# Side-chain replacements in a nanobody directed at a Chitinophagaceae acylphosphatase

The site on this acylphosphatase from Chitinophagaceae poses a problem of mixed chemistry. An exposed aromatic ring, small residues and open loop backbone lie close to charged arginines, so a binder has to cover nonpolar surface while accommodating the polar groups beside it.

Target sequence: MPTQEWTISGRVQGVFYRASARQKAETLGLTGWVKNLPDGSVRLRATGPDGALAAMEAWCKVGPPGARVTEMQAQMLPEEQFDGFQIIR

Starting nanobody (VHH): QVQLQESGGGLVQAGGSLRLSCAASGRTYSISAVGWFRKAPGKEREFVAAIILSSGITYYADSVKGRFAFSRDNAKNTVYLQMNSLKPEDTAVYYCVAEGLSRYYSGRPEEDEYWGQGTQVTVSS

The two are predicted to dock like this:
Amino acid sequence: MPTQEWTISGRVQGVFYRASARQKAETLGLTGWVKNLPDGSVRLRATGPDGALAAMEAWCKVGPPGARVTEMQAQMLPEEQFDGFQIIR
Amino acid sequence: QVQLQESGGGLVQAGGSLRLSCAASGRTYSISAVGWFRKAPGKEREFVAAIILSSGITYYADSVKGRFAFSRDNAKNTVYLQMNSLKPEDTAVYYCVAEGLSRYYSGRPEEDEYWGQGTQVTVSS
Repeated sequence: MPTQEWTISGRVQGVFYRASARQKAETLGLTGWVKNLPDGSVRLRATGPDGALAAMEAWCKVGPPGARVTEMQAQMLPEEQFDGFQIIR
Repeated sequence: QVQLQESGGGLVQAGGSLRLSCAASGRTYSISAVGWFRKAPGKEREFVAAIILSSGITYYADSVKGRFAFSRDNAKNTVYLQMNSLKPEDTAVYYCVAEGLSRYYSGRPEEDEYWGQGTQVTVSS
């Protein structure tokens, strides 16, 4: 299954972005992780079916209601296996 | 560090109401948002509602919109979740959660999320 990474910029830390992303990823059956970056952005990496990854990407552009996403970068990565979906540091 | 104490859970008939409270203590100035998650037996933990403290903006899961409402008492560092028109499907342990500001770092890795111990809500049919 493919692995994709997103880096999301804007007002995305301190608004439950990571907790909301974990819940969405779990609902979609994705494995991977999400973390805050020191520059104020959020990075998310997920492995799963193309349809679930597309749904996750659509969600990331919006985020939870308290977020204001101003930019998102996406890239495909070599397939990586994960144990569940985790918030990491 | 931040400590969260939930209260207000209990047993209620379907169609009834409860009000949950979440009181925060400790380094509360580092908190940017407060919310509620719930865990029912055999289900994944799910987001219920949140308030962004700086703006007062609230948001809710679709399953509770129109039935649940936030309020807060800044003098007491307390948020409330008014739960109306309760359904058996709302039965769960409800956890208060606080999200910290990423820039409010005091020289060590900080926990960005603080969780209460949970309060049981049971809605009978």

Residues are numbered sequentially along each chain, not by an antibody convention. All structures and binding effects here are model predictions, and experiments might show otherwise.

In the starting model, binder Ala33, Ala50, Val97 and Glu99 surround target Phe16, while binder Glu99 and Asp112 form salt bridges with target Arg18. Each round modifies the running best, initially this design.

## Round 1: Gly35→Arg

When introduced into this binder, Gly35→Arg impairs predicted binding. Gly35, in CDR1, only grazes target Phe16, and the arginine variant cannot be placed reliably on the target. A long, charged side chain probably finds no room beside the ring. Glycine stays.

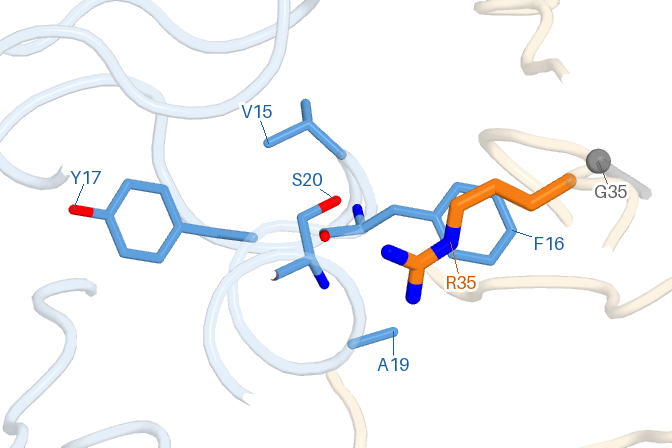
Gly35→Arg overlaid on the earlier pose near target Phe16 and Ala19, with the old side chain gray, the new one orange and target residues blue. In every panel, a dashed line is a polar contact in that particular model; some don't hold up in repeat predictions, and the text doesn't count them.

## Round 2: Asp112→Phe and Glu113→Leu

The CDR3 pair Asp112→Phe and Glu113→Leu is worth a look, because it weakens modelled binding. Binder Asp112 has a salt bridge to target Arg18 and a hydrogen bond to Asn36, while Glu113 brushes target Phe16, Ala19 and Ile87. Hydrocarbon side chains cannot make those polar bonds, which may explain why no dependable pose emerges. The two effects cannot be separated, and neither replacement is kept.

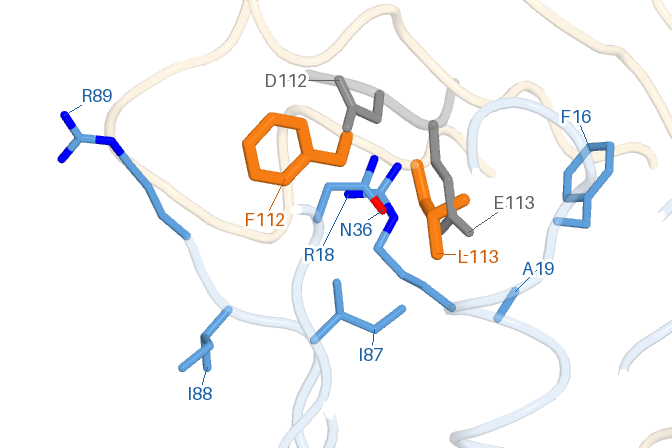
Asp112→Phe and Glu113→Leu with target Phe16, Arg18, Ala19, Asn36 and Ile87.

## Round 3: Ile52→Tyr and Asp112→Tyr

Against the running best, Ile52→Tyr with Asp112→Tyr likely loses on binding. Ile52, in CDR2, rests against target Val15, and the variant's position is uncertain. Removing the Asp112 charge near target Arg18 is a plausible cause, shared with round 2, but the bulkier residue 52 could also contribute. Both are discarded.

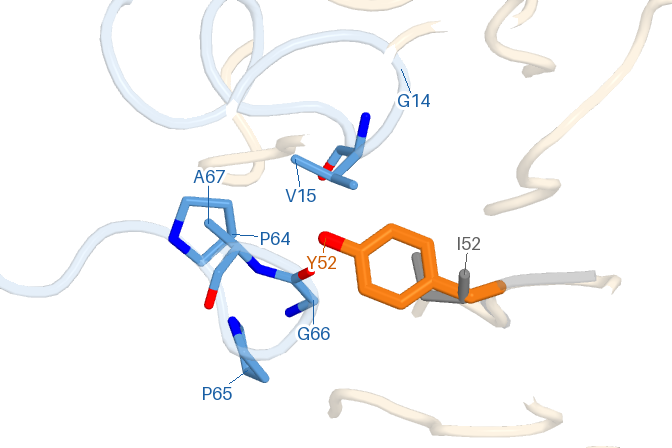
Ile52→Tyr overlaid on the earlier pose near target Gly14, Val15 and Pro65.

## Round 4: Glu99→Leu and Arg103→Leu

Introduced together into CDR3, Glu99→Leu and Arg103→Leu greatly improve predicted binding. Leu99 keeps the glutamate's contact with target Gly14 and Phe16 but gives up its hydrogen bond to the Phe16 backbone and its salt bridge to Arg18. Residue 103 has no consistent target contact before or after.

The pose shifts, and binder Glu111 takes up the salt bridge to target Arg18, also hydrogen bonding to that residue through backbone and to the Gly14 backbone. Binder Arg45 leaves the like charge of target Arg22, while backbone-mediated hydrogen bonds from binder Phe47 to target Gln23 and from binder Tyr59 to target Val15 disappear. Leucine plausibly suits the aromatic ring better than a carboxylate, although this round cannot divide the credit. The double variant becomes the running best.

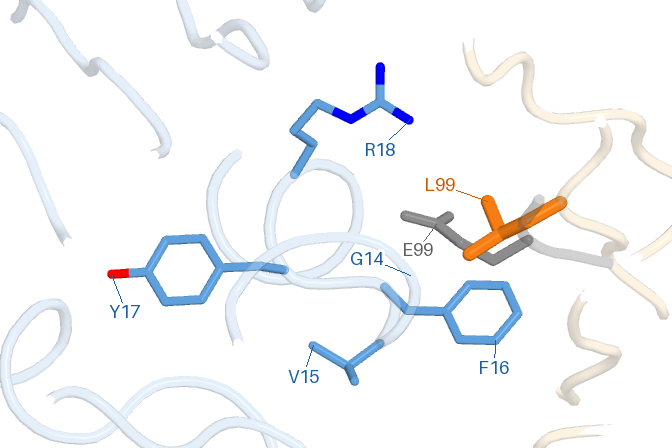
Glu99→Leu with target Gly14, Phe16 and Arg18.

## Round 5: Leu99→Gly

Leu99→Gly merits a look, because it sharply reduces computed binding. Glycine removes the side chain covering target Gly14 and Phe16, and the model finds no convincing pose. An unfilled space and a more flexible CDR3 are both possible reasons. Leucine stays.

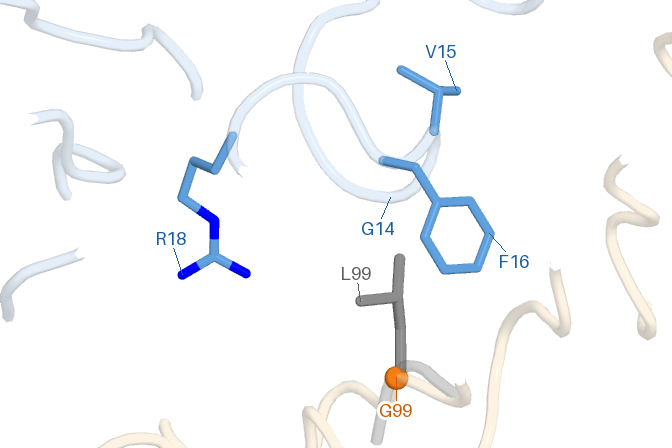
Leu99→Gly overlaid on the earlier pose near target Gly14 and Phe16.

## Round 6: Val97→Ile

Against the running best, Val97→Ile likely ties on binding. Both side chains at this CDR3 position lie against target Phe16, so the extra carbon appears tolerated without adding anything useful. Valine is retained.

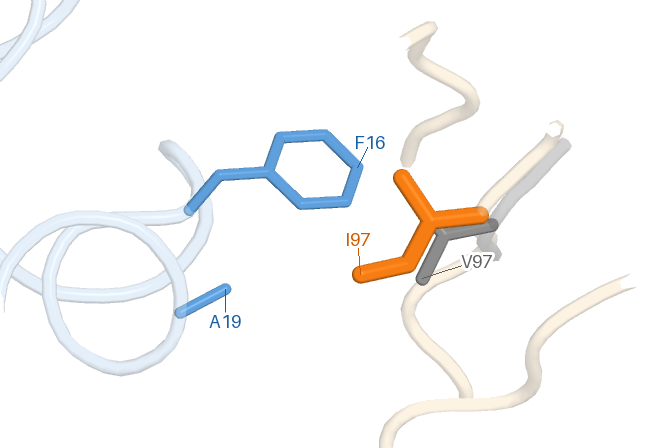
Val97→Ile with target Phe16 and Ala19.

## Round 7: Glu113→Gln

In this binder, Glu113→Gln impairs predicted binding. The glutamate sits against target Ala19, whereas glutamine only skims Arg18, Ala19 and Ile87. Binder Arg108 gains contact with target Pro38. Because the two side chains are similar in size, the result suggests that negative charge helps near the target's arginines. Glutamate stays.

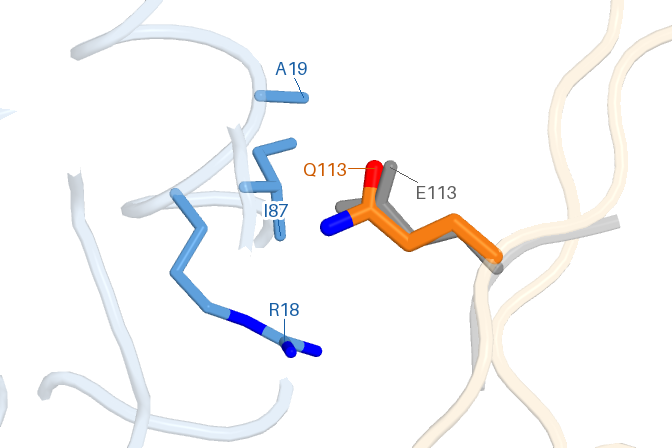
Glu113→Gln with target Arg18, Ala19 and Ile87.

## Round 8: Glu113→Val

Glu113→Val is worth examining, because it lowers modelled binding. Valine meets target Ile87 instead of Ala19, and binder Phe37 and Arg108 gain contacts with target Gln23 and Pro38, respectively. These apparently do not compensate for the glutamate's charge and reach, and valine is not adopted.

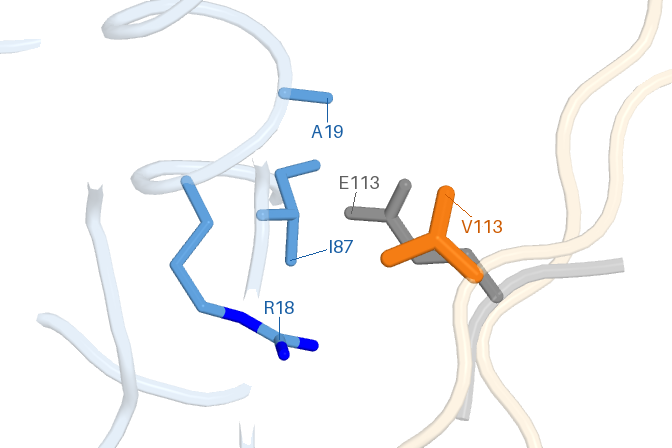
Glu113→Val with target Arg18, Ala19 and Ile87.

## Round 9: Glu113→Ala

Against the running best, Glu113→Ala likely loses heavily on binding. The glutamate's fit against target Ala19 gives way to an unresolved pose. Alanine lacks the charge, as glutamine and valine do, and offers less surface than either, which may account for the larger loss. Glu113 remains.

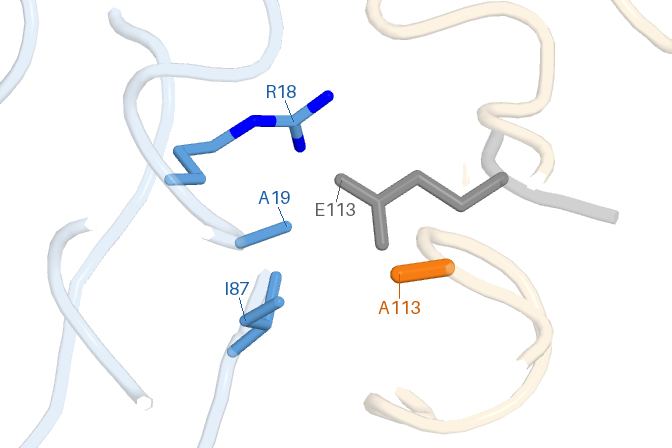
Glu113→Ala with target Arg18, Ala19 and Ile87.

## Round 10: Ala33→Asn

When introduced into CDR1, Ala33→Asn severely impairs predicted binding. Asparagine preserves alanine's contact with target Phe16 and adds a hydrogen bond to the Gly14 backbone, so the contacts alone do not explain the loss. Crowding or burial of a polar amide beside the ring may outweigh the new bond. Alanine stays.

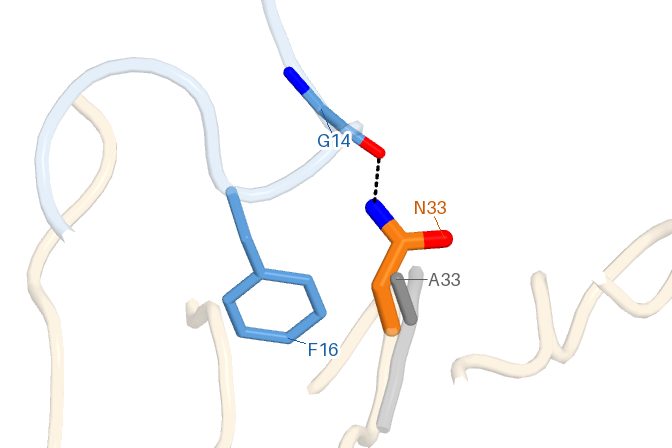
Ala33→Asn with target Gly14 and Phe16.

## Round 11: Leu99→Ile

Leu99→Ile deserves a look, because it weakens computed binding. Both isomers contact target Gly14 and Phe16, leaving no obvious missing interaction. Isoleucine branches closer to the backbone and may fit this surface less well. Leucine is kept.

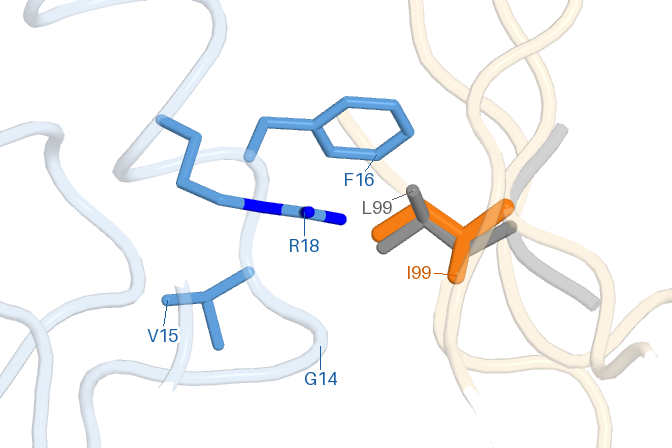
Leu99→Ile with target Gly14 and Phe16.

## Round 12: Tyr59→Val

Against the running best, Tyr59→Val likely loses on binding. At this CDR2 position, valine still reaches target Pro65 and Gly66, but probably covers them less fully than a flat aromatic ring. Binder Arg108 gains contact with target Pro38, while binder Arg45 again approaches target Arg22, a potentially repulsive pairing. Tyrosine stays.

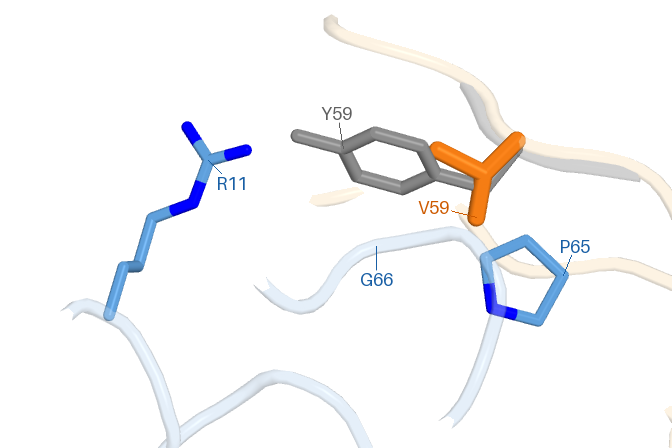
Tyr59→Val with target Arg11, Pro65 and Gly66.

## Round 13: Leu99→Phe

Placed in this binder, Leu99→Phe strongly impairs predicted binding. Leucine's fit against target Gly14 and Phe16 is lost to an uncertain pose. Alongside the glycine and isoleucine results, this suggests a space with strict size and shape requirements, which a rigid ring overfills. The running best is unchanged.

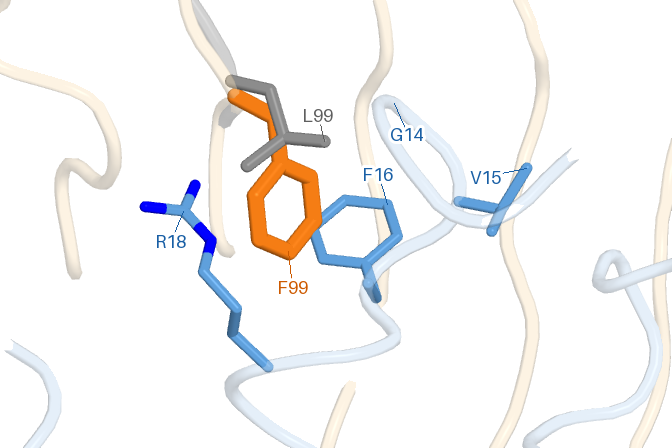
Leu99→Phe overlaid on the earlier pose near target Gly14 and Phe16.

## Round 14: Glu110→Tyr

Glu110→Tyr is worth a look, because it improves modelled binding. The CDR3 glutamate has no persistent target contact, whereas tyrosine lies against target Arg89. An aromatic ring can associate with both the aliphatic stem and the charged head of arginine, which may explain the gain. Tyr110 joins the running best.

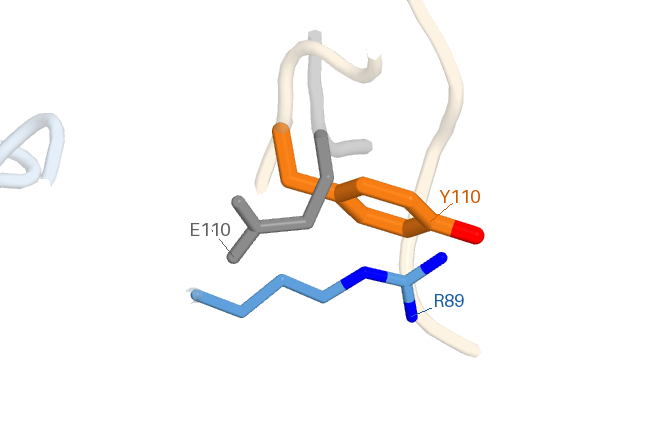
Glu110→Tyr with target Arg89.

## Round 15: Tyr59→Ala and Arg108→Asn

Against the running best, Tyr59→Ala with Arg108→Asn likely loses by a wide margin on binding. Ala59 keeps contact with target Pro65 but not Gly66, and CDR3 residue 108 loses its faint contact with target Pro38. Reduced coverage at position 59 would agree with round 12, although the asparagine's share is unknown. Neither is carried forward.

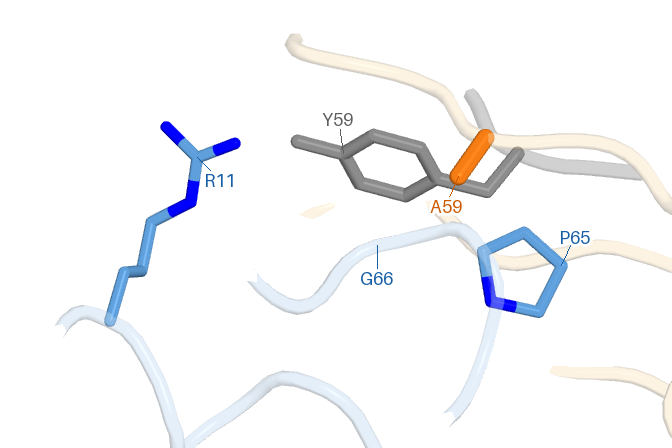
Tyr59→Ala with target Arg11, Pro65 and Gly66.

## Round 16: Leu99→Gly

Introduced into the binder that now carries Tyr110, Leu99→Gly again greatly impairs predicted binding. Without leucine against target Gly14 and Phe16, no reliable pose is found. The added contact with target Arg89 apparently cannot substitute for it, and leucine stays.

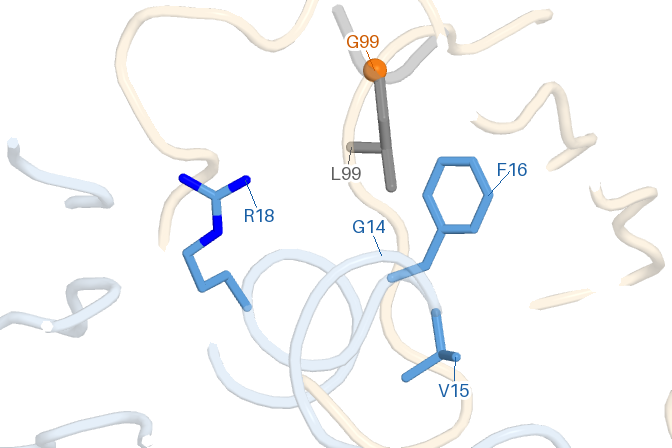
Leu99→Gly overlaid on the earlier pose near target Gly14, Phe16 and Arg18.

## Round 17: Gly100→Ser

Gly100→Ser merits attention, because it improves computed binding. Neither residue touches the target consistently, so contacts do not explain the gain. Serine may restrict the CDR3 backbone next to Leu99, though this is conjecture. Ser100 enters the running best.

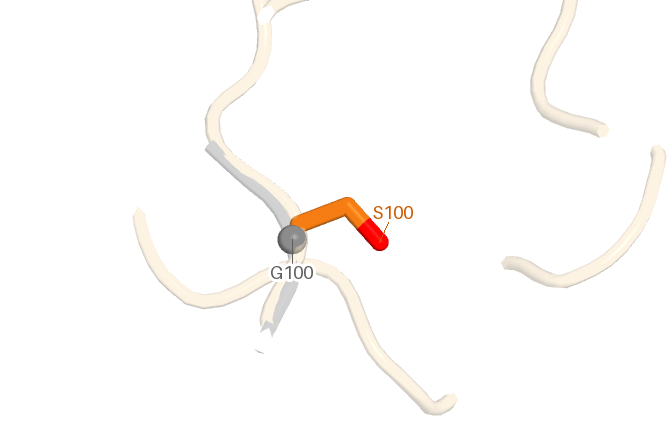
Gly100→Ser, with no target residue close enough to be drawn.

## Round 18: Leu99→Glu

Against the running best, Leu99→Glu likely loses heavily on binding. Restoring the original glutamate replaces leucine's contact with target Gly14 and Phe16 with an ill-defined pose. Because Leu103 remains, the result supports a role for Leu99 itself in the gain of round 4, albeit in a later background. Leucine is retained.

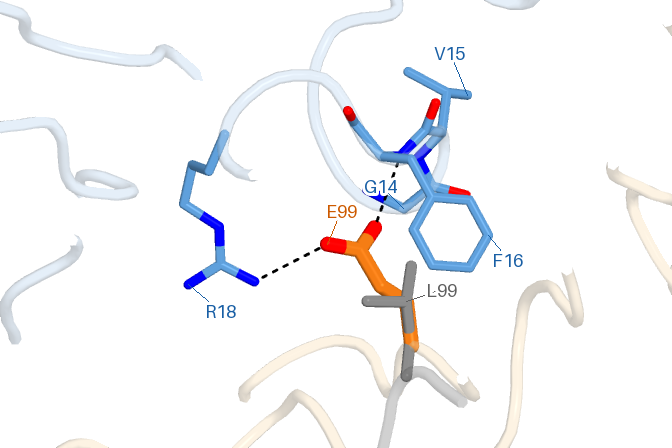
Leu99→Glu overlaid on the earlier pose near target Gly14, Phe16 and Arg18.

## The final design and what the target favors

The best design overall carries Glu99→Leu, Gly100→Ser, Arg103→Leu and Glu110→Tyr. It is predicted to bind far better than the starting nanobody, with moderate confidence in the modelled interface.

Final sequence: QVQLQESGGGLVQAGGSLRLSCAASGRTYSISAVGWFRKAPGKEREFVAAIILSSGITYYADSVKGRFAFSRDNAKNTVYLQMNSLKPEDTAVYYCVALSLSLYYSGRPYEDEYWGQGTQVTVSS

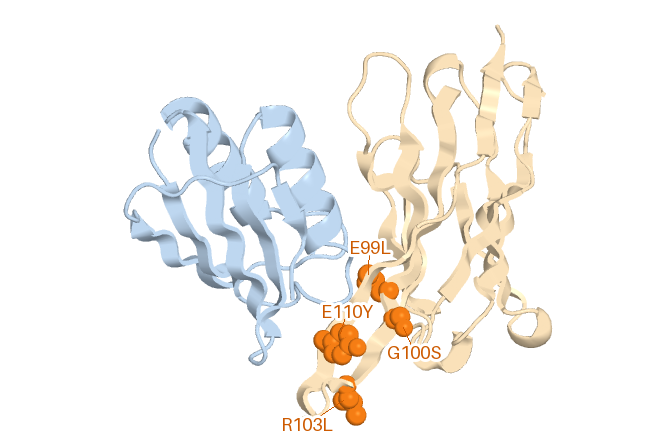
The final complex, with the target pale blue, the binder pale orange and side chains that differ from the start shown as orange spheres.

The predictions favor a closely fitted nonpolar pocket around target Phe16, formed by binder Ala33, Phe37, Ala50, Val97 and Leu99. Leucine is preferred at 99 over every alternative tried, position 97 accepts valine or isoleucine, and positions 33 and 35 do better with their small original residues. Tyrosines suit the margins, with binder Tyr59 over target Pro65 and Gly66, and binder Tyr104 and Tyr110 against target Arg89.

The predictions also favor an acidic stretch in CDR3. In the final model, binder Glu111 pairs with target Arg18 and hydrogen bonds to Asn36 and the Gly14 backbone, binder Asp112 pairs with target Arg89, and binder Glu113 hydrogen bonds to the target Ala19 backbone. Of these, only Glu113 is tested alone. Serine is favored over glycine at 100 despite making no direct contact, and the contribution of Leu103 remains unresolved.

The changes to avoid, on these predictions, are adding charge, polarity or much bulk beside target Phe16, removing the side chain at binder position 99, shrinking Tyr59 and neutralizing Glu113.